# Varying a minibinder against CheD

The target is the probable chemoreceptor glutamine deamidase CheD from Desulfitobacterium hafniense.

Target sequence: MSNVISVGMADLKTTKAPNILMTAGLGSCIGICVHDPIQKVGGMAHIMLPTAGSAPGGNPAKYADTAMDLLVTEILRLGASKSRLRAKMAGGAQMFSFPGKPPVLKIGDRNAEQVIVELKRLGIPLLVSDVGGSFGRTIHFDVGTGDLKVRTINHGEKVI

Starting binder: MTEKEEKILLLKNMLKILADPKEFKRLFGIDKKTLKKLKKRRKLALKEAKETGDYDPSLLEID

Computed backbone of the complex, before any changes:
Amino acid sequence: MSNVISVGMADLKTTKAPNILMTAGLGSCIGICVHDPIQKVGGMAHIMLPTAGSAPGGNPAKYADTAMDLLVTEILRLGASKSRLRAKMAGGAQMFSFPGKPPVLKIGDRNAEQVIVELKRLGIPLLVSDVGGSFGRTIHFDVGTGDLKVRTINHGEKVI
Amino acid sequence: MTEKEEKILLLKNMLKILADPKEFKRLFGIDKKTLKKLKKRRKLALKEAKETGDYDPSLLEID
Repeated sequence: MSNVISVGMADLKTTKAPNILMTAGLGSCIGICVHDPIQKVGGMAHIMLPTAGSAPGGNPAKYADTAMDLLVTEILRLGASKSRLRAKMAGGAQMFSFPGKPPVLKIGDRNAEQVIVELKRLGIPLLVSDVGGSFGRTIHFDVGTGDLKVRTINHGEKVI
Repeated sequence: MTEKEEKILLLKNMLKILADPKEFKRLFGIDKKTLKKLKKRRKLALKEAKETGDYDPSLLEID
């Protein structure tokens, strides 16, 4: 019997098969999912913003750059091999659009772009993503199989 | 989660994203006055969603 472990906004969790990581409320946020498919361990981060900057006292899980470092560190502590890590992501919707005008804030795009930068820096392949649009997402990540289930109220669900 | 609950969660998350003016200016070049306007509109949308299950999408627009 697998457990479903909830990951809140600006938080991250790691686990082992057969457990499932889930997060809801992905608008412009990104759910970053990483696992070792052989060791069958992995994690998920629900990041809000692209970079932490130099501000003191921040929550590292809030930002794509600091969250990626922490997430990888915690997955390796479960016995993963860094060279086997594979990533998927979802979210990054445009939630601040203006009809008839270009969006002033592209928070979702900036988040997705930063996750790609951090994955490249860490040498982790991004296998698939489901980003953009103008709708919310709920995701479930199976750390054992690597399946990422993406659900929206009006668009059904799919596994990537 | 119901459609109403998901809309409420998304609006709450947007408000948390918009919470820090210095951070928003650093990341996006958005001044404090504009940020307050964005937050006010999301607070109105959140109130509407809690009361009726929906909100007027124009509340999320800037003019």

Every structure and outcome here is a computed prediction rather than a measurement.

## Trial 1

Do the binder changes K16→Y and I30→N leave the target bound more firmly than the starting design does?

Result: No, far less firmly, according to the prediction. Binder K16 originally rests on target M9, and binder I30 on target L105. The variant cannot be placed reliably, so there are no new contacts to explain the loss. Neither change is kept.

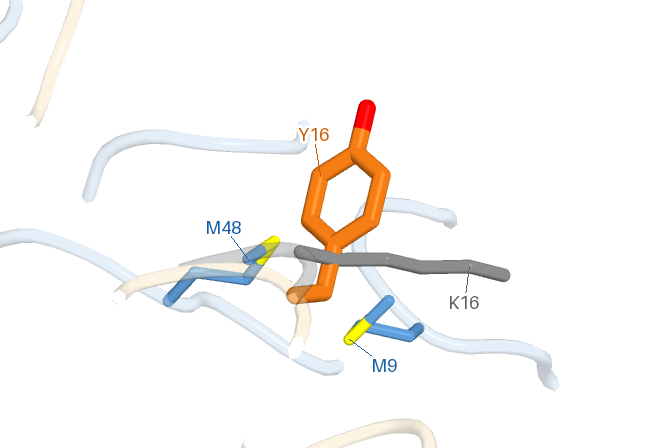
K16→Y beside target M9 and M48, with the old side chain gray, the new one orange and target residues blue. Here and below, any dashes link polar atoms that lie close in one sampled model; the text follows the consensus of the predictions, so the two can differ.

## Trial 2

Following L10→V and L60→V, how does the binder compare with the starting design?

Result: It is predicted to bind worse, and the start stands. In the binder's first helix, the shorter V10 retains target G25 but no longer reaches G136. Binder loop residue 60 gains backbone hydrogen bonding to target S97, while contacts with target C29, L49 and L105 lapse elsewhere. Poorer packing may outweigh the gain, though either change could be responsible.

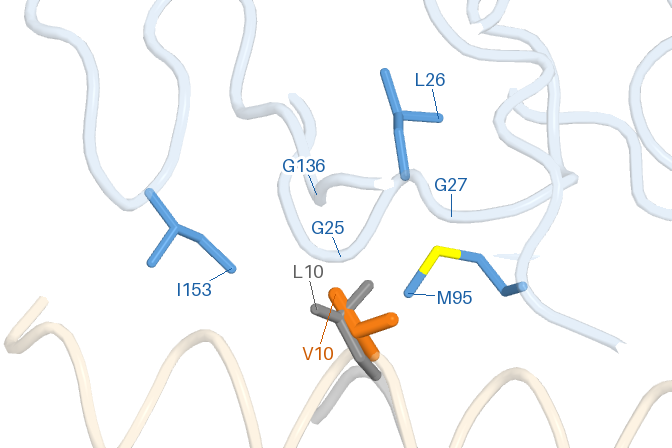
L10→V with target G25, M95 and G136.

## Trial 3

What do I17→Q, F24→M, L38→M and D63→N do to complex formation?

Result: Complex formation is predicted to be favoured, making this the best design so far. Binder I17 lay against target C29, M48 and I107, whereas Q17 hydrogen-bonds to target S28 and the M48 backbone. An amide can satisfy polar groups that isoleucine cannot, which may suit this site.

In the binder's second helix, the flexible M24 meets target L49, where F24 met target L105 and I107. Binder residues 38 and 63 make little contact before or after. All four changes carry forward, and none can be credited alone.

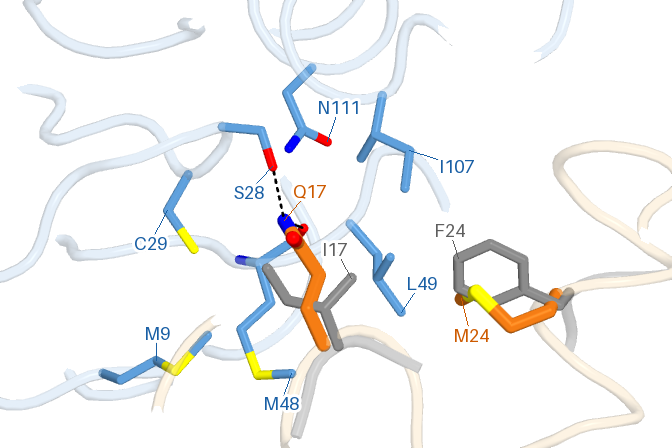
I17→Q and F24→M among target S28, C29, M48, L49 and I107.

## Trial 4

Do L10→I and P57→N make the binder–target association less stable?

Result: No, predicted stability is about the same, and neither is adopted. Binder I10 keeps target G25 and exchanges G136 for M95. Binder N57 reaches target F98, where proline had no lasting partner. Isoleucine preserves leucine's size and nonpolar character, which may be why it is tolerated.

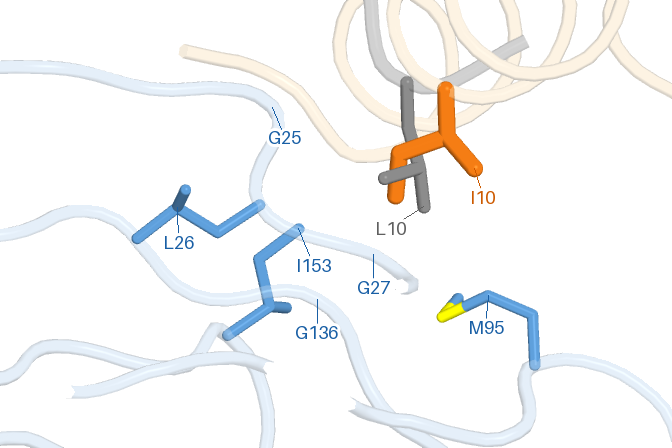
L10→I near target G25, M95 and G136.

## Trial 5

Will the target be bound less tightly after L10→M, N13→W, R26→I and L27→Q?

Result: Yes, modelled binding is far weaker, so the set is dropped. Binder W13 still touches target M9 but lacks asparagine's hydrogen bond to the target G25 backbone, and binder M10 trades target G136 for G27. Binder I26 cannot make arginine's bonds to target T51 and A52. Binder Q27 bonds to T51 instead, giving up leucine's packing against target L49 and P50. The cost may be spread over several of these losses.

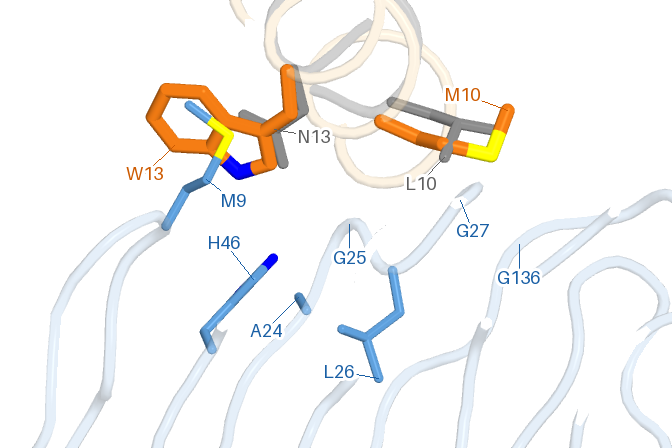
L10→M and N13→W with target M9, G25, G27 and G136.

## Trial 6

Is the target held more firmly with E23→F and R26→Y than by the best design so far?

Result: No, it is expected to be held far less firmly, and both are discarded. Binder E23 had a salt bridge to target K62 and a hydrogen bond to Y63. In a shifted pose, its replacement lies among target M48, L49, F96 and I107, while binder Y26 only grazes target A52. Binder Q17 also loses its bond to target M48. The added nonpolar contact apparently cannot replace these polar links.

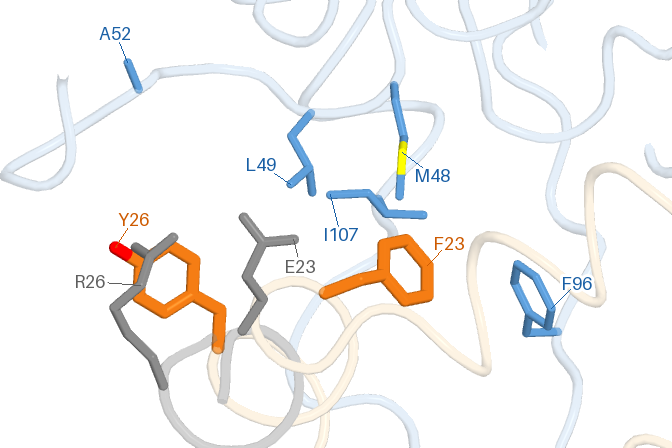
E23→F and R26→Y with target M48, L49, A52, F96 and I107, the old binder laid onto the new pose.

## Trial 7

After P57→Y, how does binding compare with that of the best design so far?

Result: Predicted binding is comparable, so proline stays. Binder P57 has no persistent target contact, and tyrosine merely brushes target N154. The ring seems to find too little surface to matter.

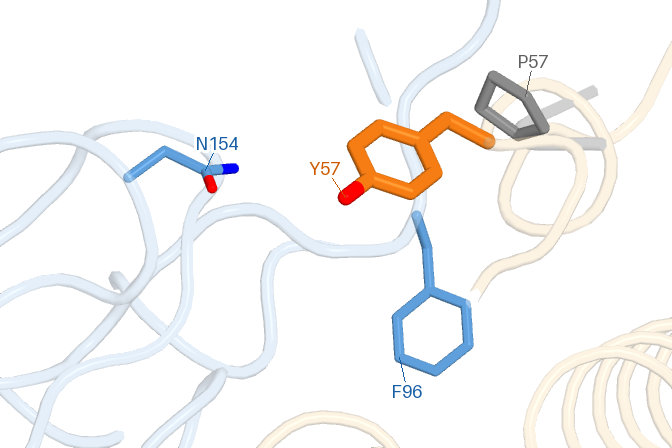
P57→Y with target F96 and N154.

## Trial 8

How do K16→Y and L60→S affect complex formation?

Result: It is predicted to be slightly disfavoured, and the pair is left behind. Binder Y16 keeps lysine's contact with target M9 and adds M48 and K62, while binder S60 settles against target F96, which leucine only skimmed. Losses elsewhere, including binder I62 against target F98, may offset this. The mild decline suggests that Y16 alone does not explain trial 1, although the surrounding sequence differs.

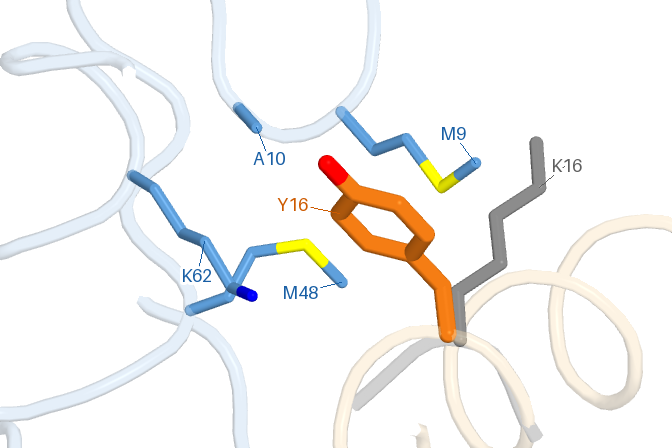
K16→Y beside target M9, M48 and K62.

## Trial 9

Does R26→E make the association less stable?

Result: Yes, the computed association is less stable, so arginine remains. Binder R26 hydrogen-bonds to target T51 and the backbone of T51 and A52, whereas glutamate bonds to target S54. Nearby, binder E23 and L27 lose their packing against target Y63 and P50, respectively. Reversing the charge may unsettle the way the second helix sits.

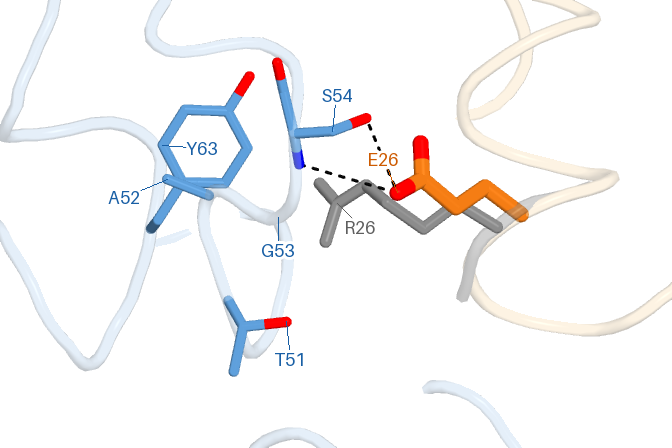
R26→E with target T51, A52, S54 and Y63.

## Trial 10

Will E3→T loosen the binder's hold on the target?

Result: No, the predicted hold is about equally tight, and the change is not kept. Near the start of the first helix, binder E3 scarcely reaches target I153 and H155, and threonine only grazes I153. This position appears too peripheral to count for much.

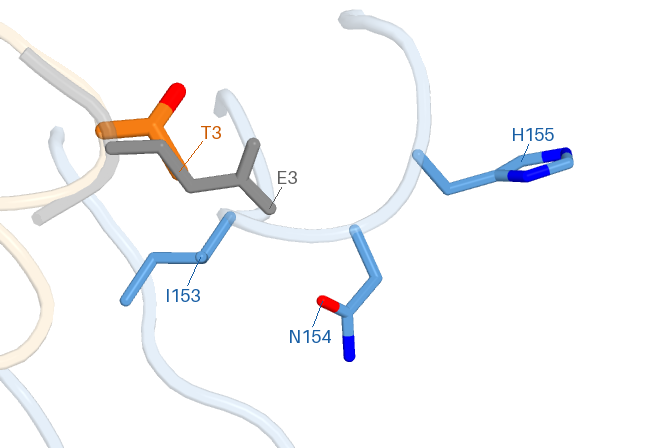
E3→T near target I153, N154 and H155.

## Trial 11

Do E3→A, Q17→F, E23→W and L60→S give a firmer grip than the best design so far has?

Result: No, the predicted grip is far weaker, and all four are dropped. Binder F17 lies against target M48, L49, F96 and I107 without glutamine's hydrogen bonds. Binder W23 touches target L49 and Y63 but forfeits the K62 salt bridge and Y63 hydrogen bond. Binder residues 3 and 60 remain marginal, so the aromatic replacements are the likelier cause, though neither is tested alone.

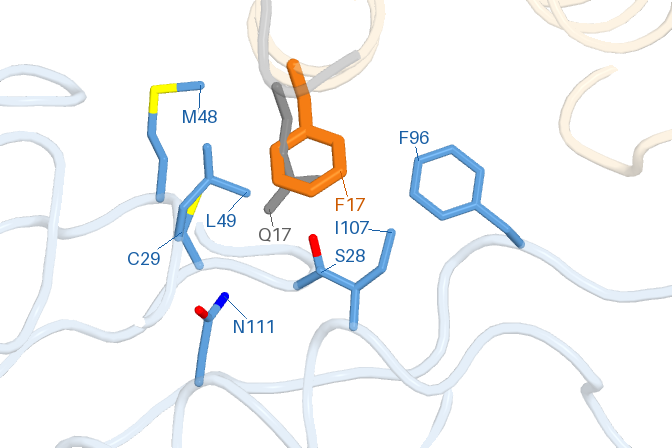
Q17→F among target S28, M48, L49, F96 and I107.

## Trial 12

Following L10→K, R26→K, L27→V and E61→F, how does the binder compare with the best design so far?

Result: It is predicted to bind far worse and is set aside. Beforehand, binder L10 touches target G25 and G136, binder R26 and L27 engage the target loop from L49 to A52, and binder E61 skims target S97. A charge at binder position 10 could be costly to bury, but with no dependable model of the new complex the cause stays open.

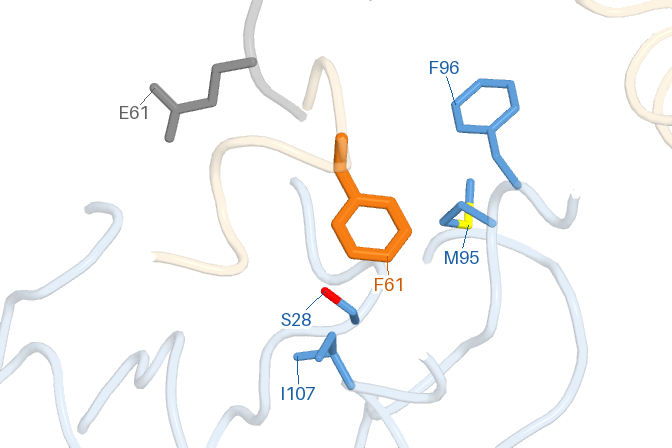
E61→F with target S28, M95, F96 and I107, the old binder laid onto the new pose.

## Trial 13

What effect do T34→L and P57→R have on complex formation?

Result: It is predicted to be favoured, and both changes join the best design so far. Neither old residue had a steady partner. Now L34, in the binder's third helix, rests on target F98, and binder R57 hydrogen-bonds to the backbone of target M95 and S134. Leucine suits an aromatic surface, and arginine's long side chain can reach backbone oxygens, so either or both may contribute.

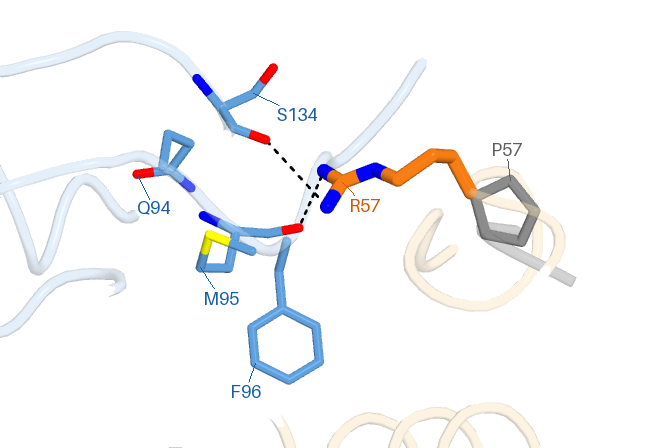
P57→R with target M95, F96 and S134.

## Trial 14

Does R42→V destabilize the association?

Result: No, it is predicted to become slightly more stable, and valine is carried forward. In the third helix, binder R42 hardly met target F96, whereas valine packs against it. A compact nonpolar side chain probably suits this ring better than a long charged one.

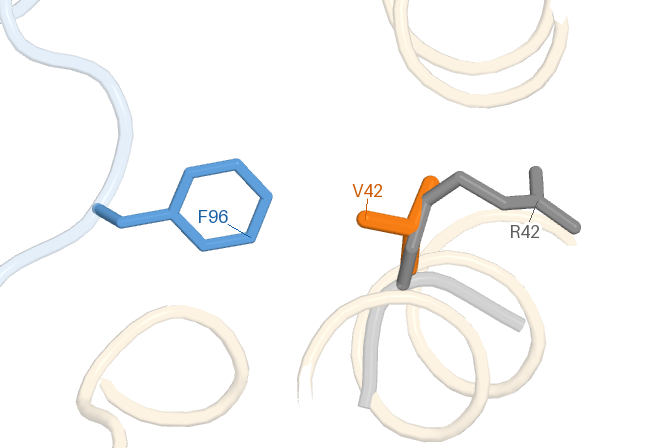
R42→V beside target F96.

## Trial 15

Will the target be bound less tightly after M14→A and R26→N?

Result: No, about equally tightly in the prediction, and the pair is not adopted. Binder A14 loses methionine's packing against target M95 and F96, and binder N26 loses arginine's bonds to target T51 and A52. Binder R57 gains contact with target S134, but the contacts do not fully explain why the losses cost so little.

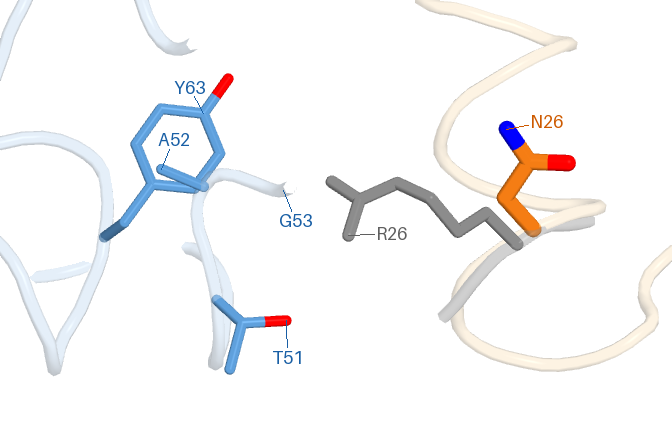
R26→N with target T51, A52, G53 and Y63.

## Which design ranks highest?

The design from trial 14 is the overall best, with far better predicted binding than the start. It carries I17→Q, F24→M, T34→L, L38→M, R42→V, P57→R and D63→N.

Final binder: MTEKEEKILLLKNMLKQLADPKEMKRLFGIDKKLLKKMKKRVKLALKEAKETGDYDRSLLEIN

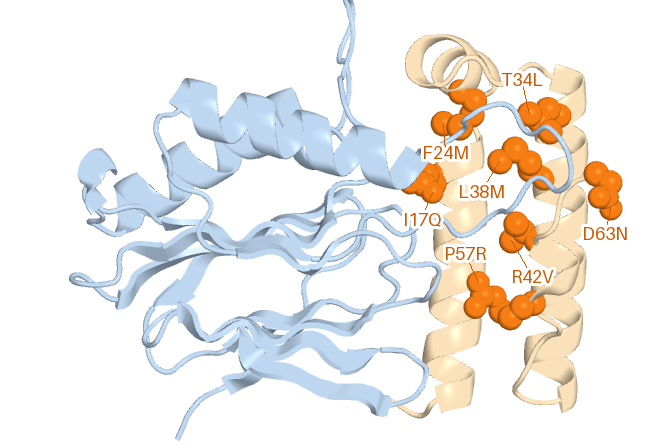
The whole final complex, with the target pale blue, the binder pale orange and side chains that differ from the start as orange spheres.

## What does this target want from a binder?

The predictions favor a set of polar anchors: binder N13 for the target G25 backbone, binder Q17 for target S28 and M48, and an acidic binder E23 for target K62 and Y63. Every variant with an aromatic residue at one of these positions fares far worse, although always alongside other changes.

Around them, the favored side chains are mostly nonpolar: a leucine-sized residue at binder position 10 against target G25, binder M24, L27 and F28 around target L49, and binder L34, M38 and V42 over target F96 and F98. Binder R57 adds a hydrogen bond to the target S134 backbone. Of the retained changes, only R42→V is shown to help by itself, and only slightly.

Binder position 3 appears permissive, and M14 and R26 can give way together to small neutral residues at little predicted cost. The predictions argue against glutamate at binder position 26, and against trading the polar anchors for hydrophobic bulk, even where that bulk touches more of the target.